# A nanobody at the strands and helices of a DUF5615 protein

An arginine projects from a strand of the target, a bacterial DUF5615 domain-containing protein, offering a partner both positive charge and hydrogen bonds. Nearby lie an asparagine-bearing loop and helices that mix charged and hydrophobic side chains.

Target sequence: MNLVADESLLGAIIDRLRADGHTVRAIRDTNGGAPDTDVLTIAVNEHAVLLTQDKDFGELVFRNRLTHTGIVLIRLTGMSADDRAQLVSEVIRDHANELPTAFTVVSNNGVRIRPVTPP

Starting nanobody: QWQLVESGGGLVQAGGSLRLSCTASGFRIRFYKMGWYRQTAGNEREWVAFINIAGSTKYADSVEGRFTISRDNAKNTVYLQMNSLKPEDTAVYYCAALIFDEPDDEPDYYWGQGTPVTVSS

The two are predicted to dock like this:
């Protein structure tokens, strides 16, 4: 699966998703300091799902109805880096068909997949 | 279709034990915080226990130390081990999956049909 990780995303999650065989562009490695709108543009141009832990970025995209090819907002607390990576790995694996057309939140209370209504 | 089916309820004497099971179909509990509630006639449902997707647990004061919630994600099943049962624990016990809209929404619940537990004195 094509994935873009913004600068907020925990490195352990990136490492796990690469080990799972996903293509992950880490913005900190390729486009460090890029504005949020540029990160979103990169993800859309690559047909990639954008992974972020930045609540403000996720809300900006959702509230302004910005065009995207899938957003996963990760809001996990009180979990080790390995447990977070395992959970995100399972979400990507089990929901691969839904994520490209959804705004998804992964929190301690659960995974919420909000499909984007096509125009 | 989502479905939650509770089992393991029944009649037990005070001081006894029961293990409730809640098996889900149509979705994976792996991705949801799960809980147990109970209800007596004429009252609102009372929270008993939660287990989140990280495995962290929380209990109502009235059951802490006596009840244990657990999950088996491979079997898509949540358990409530109830020990040292009291007549006050008599209720219909409901399994629930907690569905949240981030971040400002009131939590939604998906409910099972309930399993009755009677603790005789």
């Amino acid at each position: 699966m094509n994935l873009v990780a913004d600068e907020s995303l925990l490195g352990a999650i990136i490492d796990r998703l690469r080990a799972d065989g996903h293509t992950v562009r880490a913005i900190r490695d390729t486009n460090g300091g890029a504005p949020d709108t540029d990160v979103l543009t990169i993800a859309v141009n690559e047909h990639a799902v954008l992974l972020t832990q930045d609540k403000d970025f996720g809300e900006l995209v959702f509230r302004n109805r910005l065009t995207h090819t899938g957003i996963v907002l990760i809001r996990l607390t009180g979990m080790s880096a390995d447990d977070r990576a395992q959970l995100v790995s399972e979400v990507i694996r089990d929901h691969a068909n839904e994520l490209p057309t959804a705004f998804t939140v992964v929190s301690n209370n659960g995974v919420r997949i909000r499909p984007v209504t096509p125009p | 279709q989502w479905q939650l089916v509770e089992s393991g309820g029944g009649l037990v004497q005070a001081g006894g034990s029961l293990r409730l099971s809640c098996t889900a179909s149509g979705f994976r509990i792996r991705f949801y915080k799960m809980g147990w509630y109970r209800q007596t006639a004429g009252n609102e449902r009372e929270w008993v226990a939660f287990i989140n997707i990280a495995g962290s647990t929380k209990y109502a004061d009235s059951v802490e130390g006596r009840f244990t919630i657990s999950r088996d994600n491979a079997k898509n099943t949540v358990y409530l081990q109830m020990n040292s049962l009291k007549p006050e624990d008599t209720a219909v016990y409901y399994c629930a999956a907690l569905i949240f809209d981030e971040p400002d929404d009131e939590p939604d619940y998906y409910w099972g049909q309930g399993t009755p537990v009677t603790v005789s004195s």

Numbering runs sequentially along each chain and follows no antibody scheme. All structures and outcomes here are computed, and none is confirmed by experiment.

That arginine, Arg112, meets the starting nanobody's CDR3 loop, while CDR1 and CDR2 lie against target Asn108 to Val111 and the helix carrying Leu87 and Glu90. Each step makes one replacement in the binder and compares it with the parent, the best design so far.

## Step 1: K33I

Under K33I, the predicted interface becomes weaker. In CDR1, Lys33 rests against target Asn109, and their backbones share a hydrogen bond. The variant has no reliable pose, so it is only an inference that a branched, nonpolar side chain fits poorly beside this polar loop.

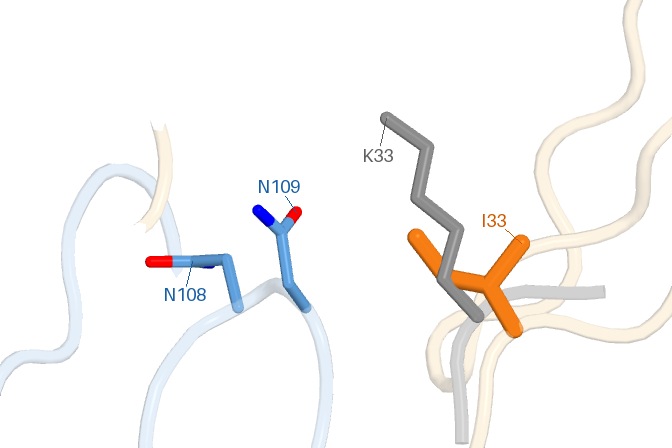
K33I, with the old side chain in gray, the new one in orange, and target Asn108 and Asn109 in blue. Each close-up shows one of several predicted models, with close polar atoms joined by dashes; only those that persist from model to model count as bonds in the text.

## Step 2: A54F

The binder with A54F is a far weaker predicted hit than the parent. Ala54 in CDR2 touches Met79 on a target loop. Phenylalanine could in principle suit a methionine, but the modelled complex becomes uncertain, perhaps because a ring cannot fit where a methyl group does.

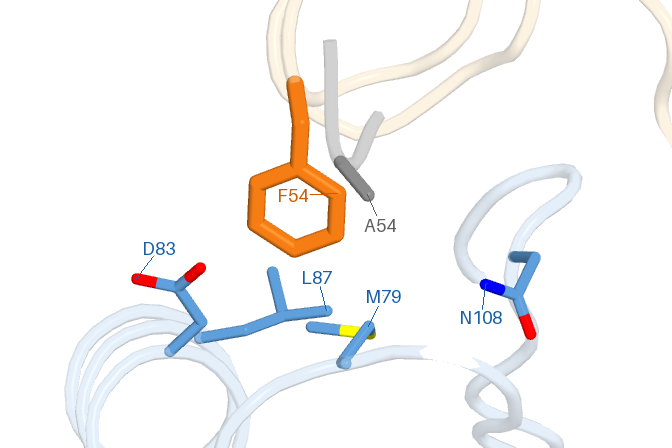
A54F beside target Met79, Asp83, Leu87 and Asn108.

## Step 3: I53T

With I53T installed, the design is expected to prove a far inferior binder. Ile53 in CDR2 lies against target Leu87, Asn108 and Gly110, with a backbone hydrogen bond to Asn108. The variant cannot be placed with confidence. Smaller and more polar, threonine probably covers Leu87 less well.

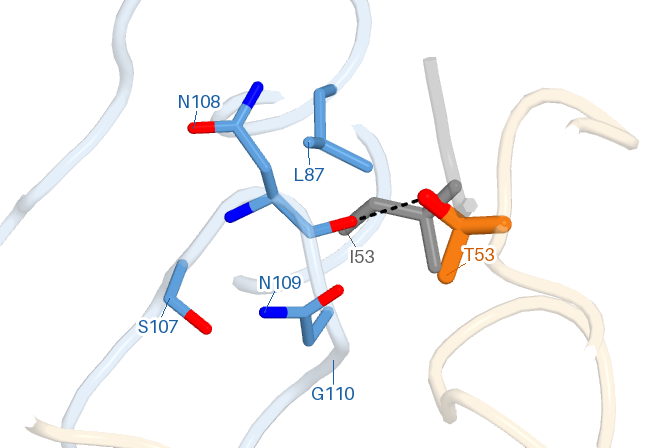
I53T with target Leu87 and Ser107 to Gly110.

## Step 4: F31I

F31I leaves the modelled hold on the target looser. Phe31 in CDR1 nestles among target Leu87, Glu90, Val91, Asp94, His95 and Val111, pairing backbones with the last. No dependable pose emerges for isoleucine, which keeps the hydrophobic character but may lack the breadth to fill this space between helix and strand.

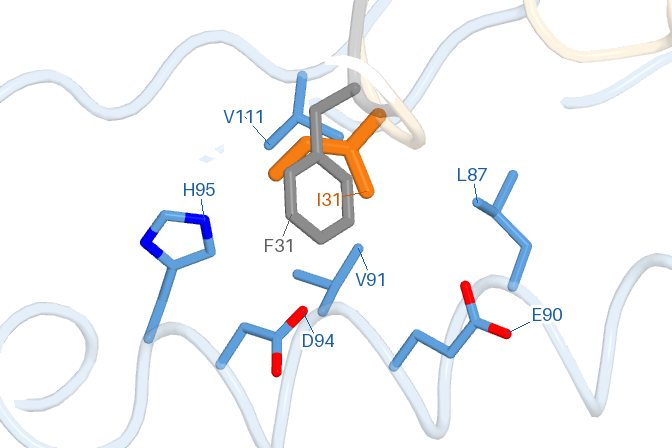
F31I among target Leu87, Glu90, Val91, Asp94, His95 and Val111.

## Step 5: R30K

Under R30K, the computed interface becomes much weaker. Arg30 in CDR1 forms a salt bridge with target Glu90. Lysine retains the charge, yet the binder's placement becomes doubtful. This suggests that arginine's reach, or the paired hydrogen bonds its guanidinium group can donate, matters here.

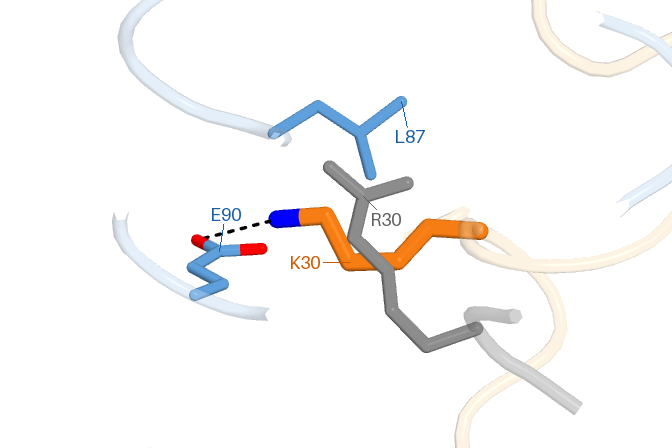
R30K near target Leu87 and Glu90.

## Step 6: F31M

The binder with F31M ranks as a much weaker predicted hit. The ring's contacts with the target helix and Val111 have no trustworthy counterpart in the variant. Since flexible methionine and branched isoleucine both fall short, a flat aromatic surface seems preferred.

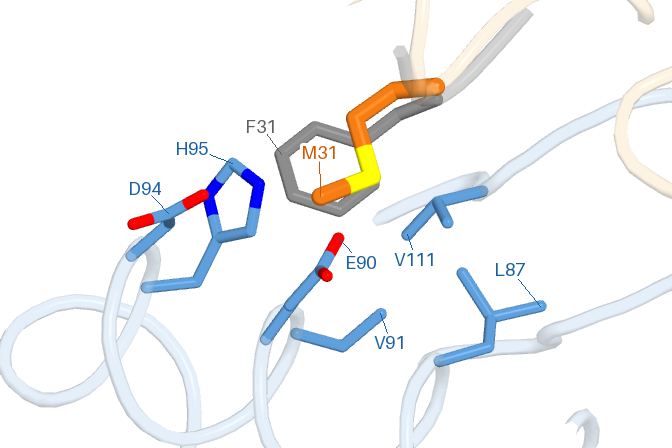
F31M with target residues including Leu87, Val91 and Val111.

## Step 7: R30Q

With R30Q installed, the nanobody is predicted to be a greatly inferior binder. Glutamine can donate hydrogen bonds, but it is shorter than arginine and neutral, so it cannot reproduce the salt bridge to target Glu90. That loss is a plausible cause, though the variant's contacts remain unresolved.

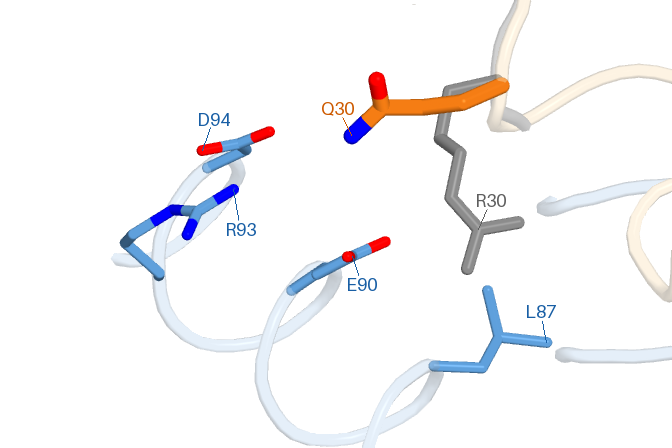
R30Q beside target Leu87, Glu90, Arg93 and Asp94.

## Step 8: R30E

R30E leaves the predicted hold far looser, and the starting design remains the parent. An acid replaces the positive partner of target Glu90, and no convincing pose results. Repulsion may contribute, but lysine and glutamine suggest that losing arginine is costly enough by itself.

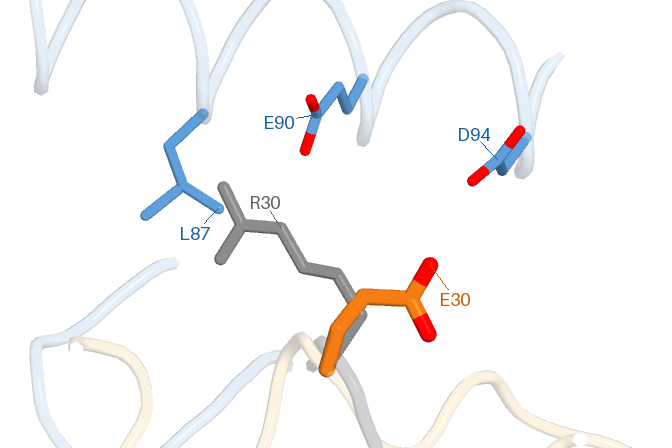
R30E near target Leu87, Glu90 and Asp94.

## Step 9: I53L

Under I53L, the modelled interface becomes stronger, and this variant is the new parent. Leucine keeps the contacts with target Leu87, Asn108 and Gly110 and the backbone hydrogen bond, while also reaching Asn109. Elsewhere, binder Arg28 approaches the like-charged target Arg93. Considered alongside threonine, the result suggests that the position suits a full-sized aliphatic side chain, preferably branched farther from the backbone.

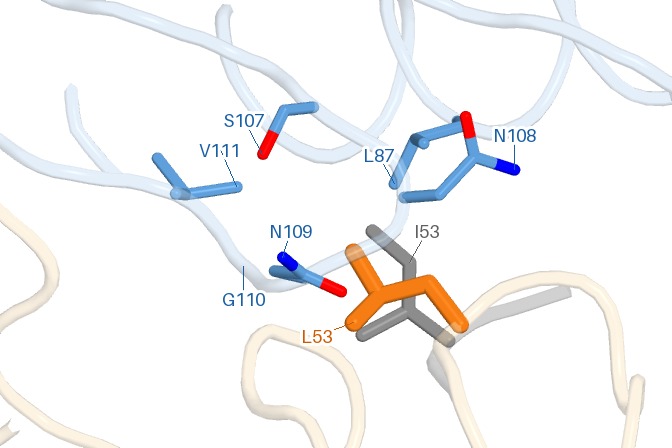
I53L against target Leu87 and Ser107 to Val111.

## Step 10: N52Q

The binder with N52Q is computed to be a far weaker hit than its parent. Asn52 in CDR2 leans on target Asn108. Glutamine preserves that contact and adds a hydrogen bond to Asn109, and binder Arg28 moves away from target Arg93. However, binder Leu53 loses its packing against Asn108. The longer side chain may disturb a close fit that is worth more than the added bond.

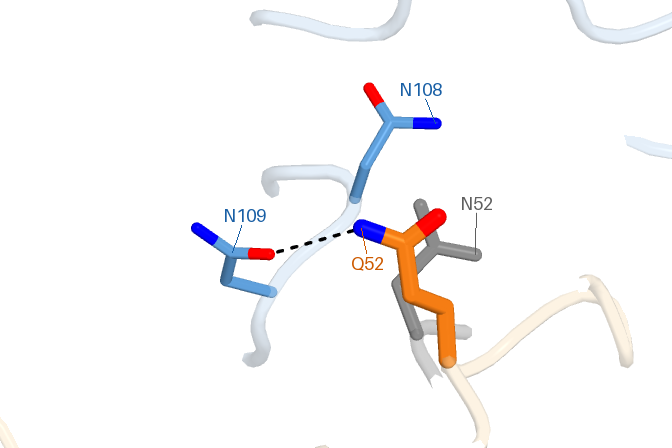
N52Q beside target Asn108 and Asn109.

## Step 11: K33E

With K33E installed, the design is expected to be a roughly equivalent binder, and the parent keeps lysine. Glutamate retains the packing and backbone pairing with target Asn109 and adds a hydrogen bond to it. In CDR3, Phe100 gains contact with Asn109, Leu98 and Asp101 lose theirs, and Asp101 gains a backbone hydrogen bond with target Arg114. Given the isoleucine result, a flexible polar side chain seems more important here than the sign of its charge.

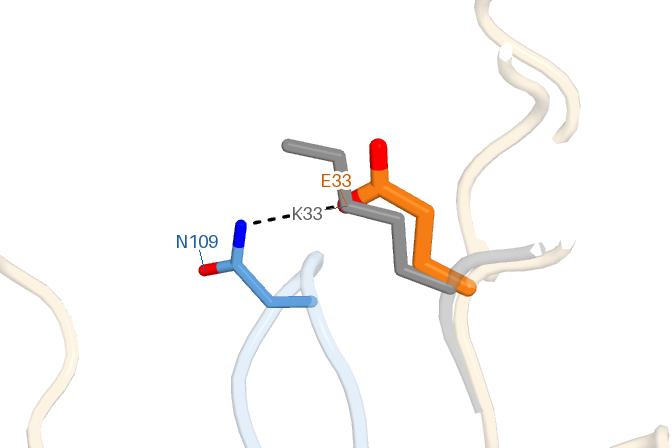
K33E next to target Asn109.

## Step 12: F31M

F31M, now made alongside Leu53, leaves the computed hold much looser. Phenylalanine's seat between the target helix and Val111 again gives way to an uncertain pose. The change in CDR2 apparently does not relieve the need for the ring.

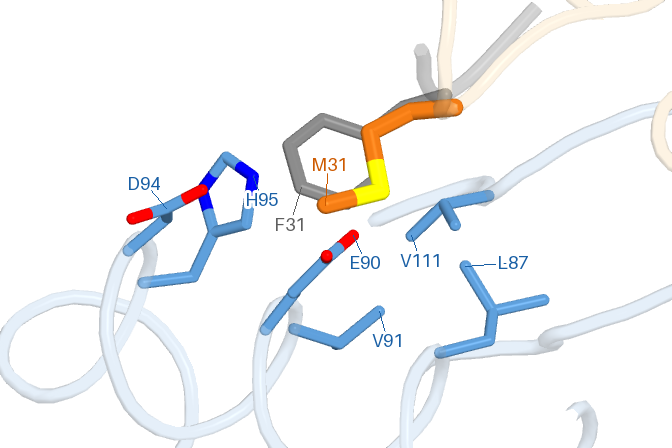
F31M amid target Leu87, Glu90, Val91, Asp94, His95 and Val111.

## Step 13: F100S

Under F100S, the predicted interface grows stronger, and serine joins Leu53 in the parent. Phe100 in CDR3 lies against target Arg112, whereas serine only grazes it. Binder Asp101 now forms a salt bridge with Arg112, as it does in the starting design. Removing the ring plausibly gives the arginine better access to a charged partner.

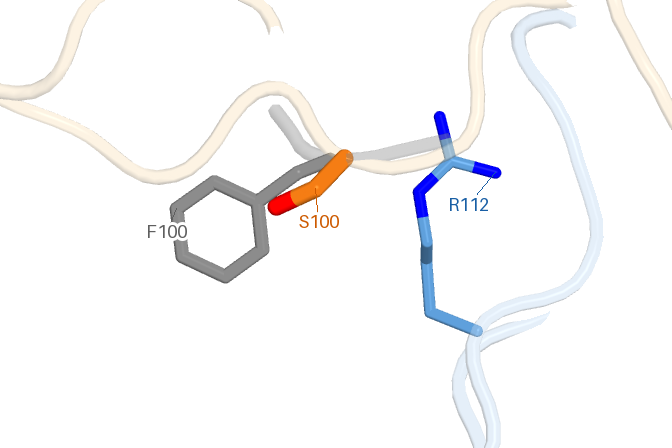
F100S beside target Arg112.

## Step 14: P103F

The binder with P103F is a stronger predicted hit and becomes the parent. Pro103 in CDR3 makes no persistent target contact. Phenylalanine reaches helix residues Glu59 and Phe62 and strand residues Leu73, Phe103 and Val105, all on the target.

The neighboring acids change partners. Binder Asp101 moves its salt bridge from target Arg112 to Arg114 while resting against Arg112, and binder Glu102 switches from Arg114 to target Lys55. Covering a largely hydrophobic patch probably drives the gain, although the new charge pairs and release from proline's backbone constraint may contribute.

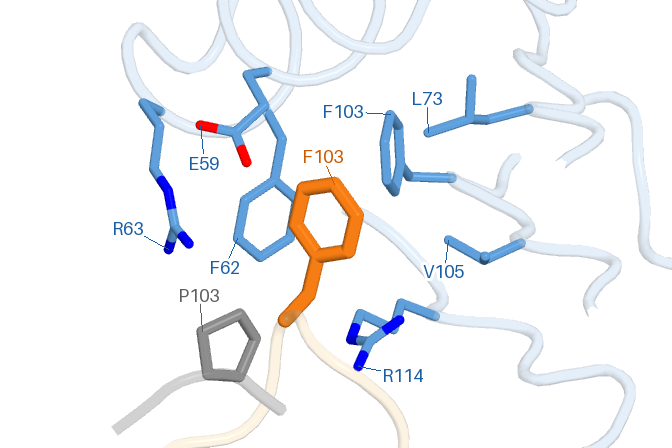
P103F, with the old binder laid onto the new pose, near target Glu59, Phe62, Leu73, Phe103 and Val105.

## Step 15: L98M

With L98M installed, the nanobody is modelled as about an equivalent binder, so leucine stays. Both side chains touch target Asn109 from CDR3, and no other contact changes. Their similar size and hydrophobicity may make them interchangeable here.

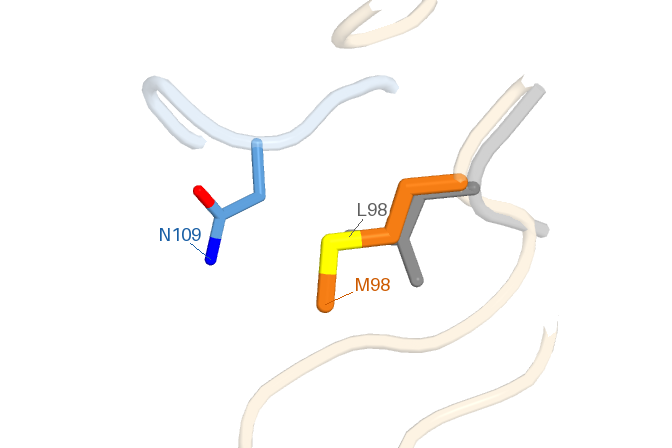
L98M next to target Asn109.

## Step 16: D101E

D101E leaves the expected hold far looser, and the parent retains aspartate. Glutamate keeps the salt bridge to target Arg114 but no longer rests against Arg112. Although binder Ser100 gains a backbone hydrogen bond with Arg112, binder Phe103 loses contact with target Leu73. Binder Glu102 also loses its bridge to target Lys55, along with its proximity to the like-charged Glu59. The extra methylene seems to shift CDR3 out of register.

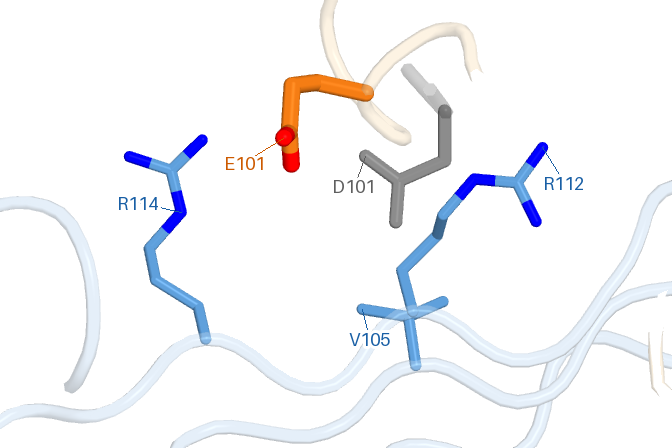
D101E with target Val105, Arg112 and Arg114.

## The design with I53L, F100S and P103F

The best design carries these three replacements and ranks far above the start in predicted binding.

Final sequence: QWQLVESGGGLVQAGGSLRLSCTASGFRIRFYKMGWYRQTAGNEREWVAFINLAGSTKYADSVEGRFTISRDNAKNTVYLQMNSLKPEDTAVYYCAALISDEFDDEPDYYWGQGTPVTVSS

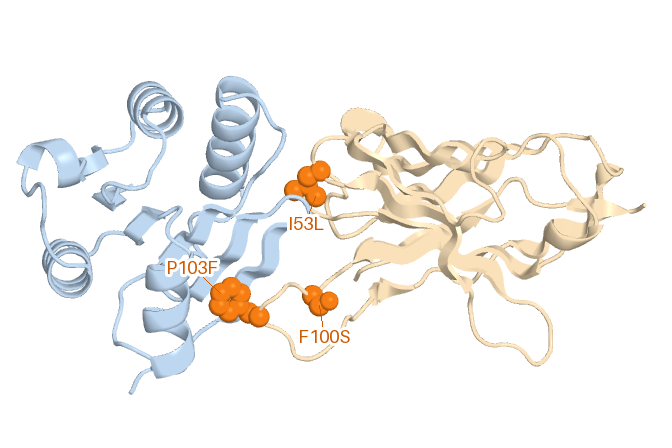
The whole final complex, with the target pale blue, the binder pale orange and side chains that differ from the start as orange spheres.

## What the target wants from a binder

In CDR1, the predictions favor Arg30 opposite target Glu90 and aromatic Phe31 between the helix and Val111. Position 33 accepts a flexible polar residue of either charge. In CDR2, they favor a close fit around target Asn108, Leu87 and Met79, supplied by compact Asn52, aliphatic Leu53 and small Ala54.

In CDR3, they favor a small residue at 100, aspartate at 101 and phenylalanine at 103 over the hydrophobic patch, while 98 takes leucine or methionine. Acids complement the target's basic residues in the final model: binder Asp101 pairs with Arg114, Glu102 with Lys55 and Arg75, and Asp104 with Arg112 and Arg114, though no replacement tests positions 102 or 104.

The predictions disfavor giving up Arg30 or the ring at 31, and placing isoleucine at 33, threonine at 53 or a bulky ring at 54. They also disfavor lengthening Asn52 or Asp101, where the same functional group on a longer side chain fares far worse.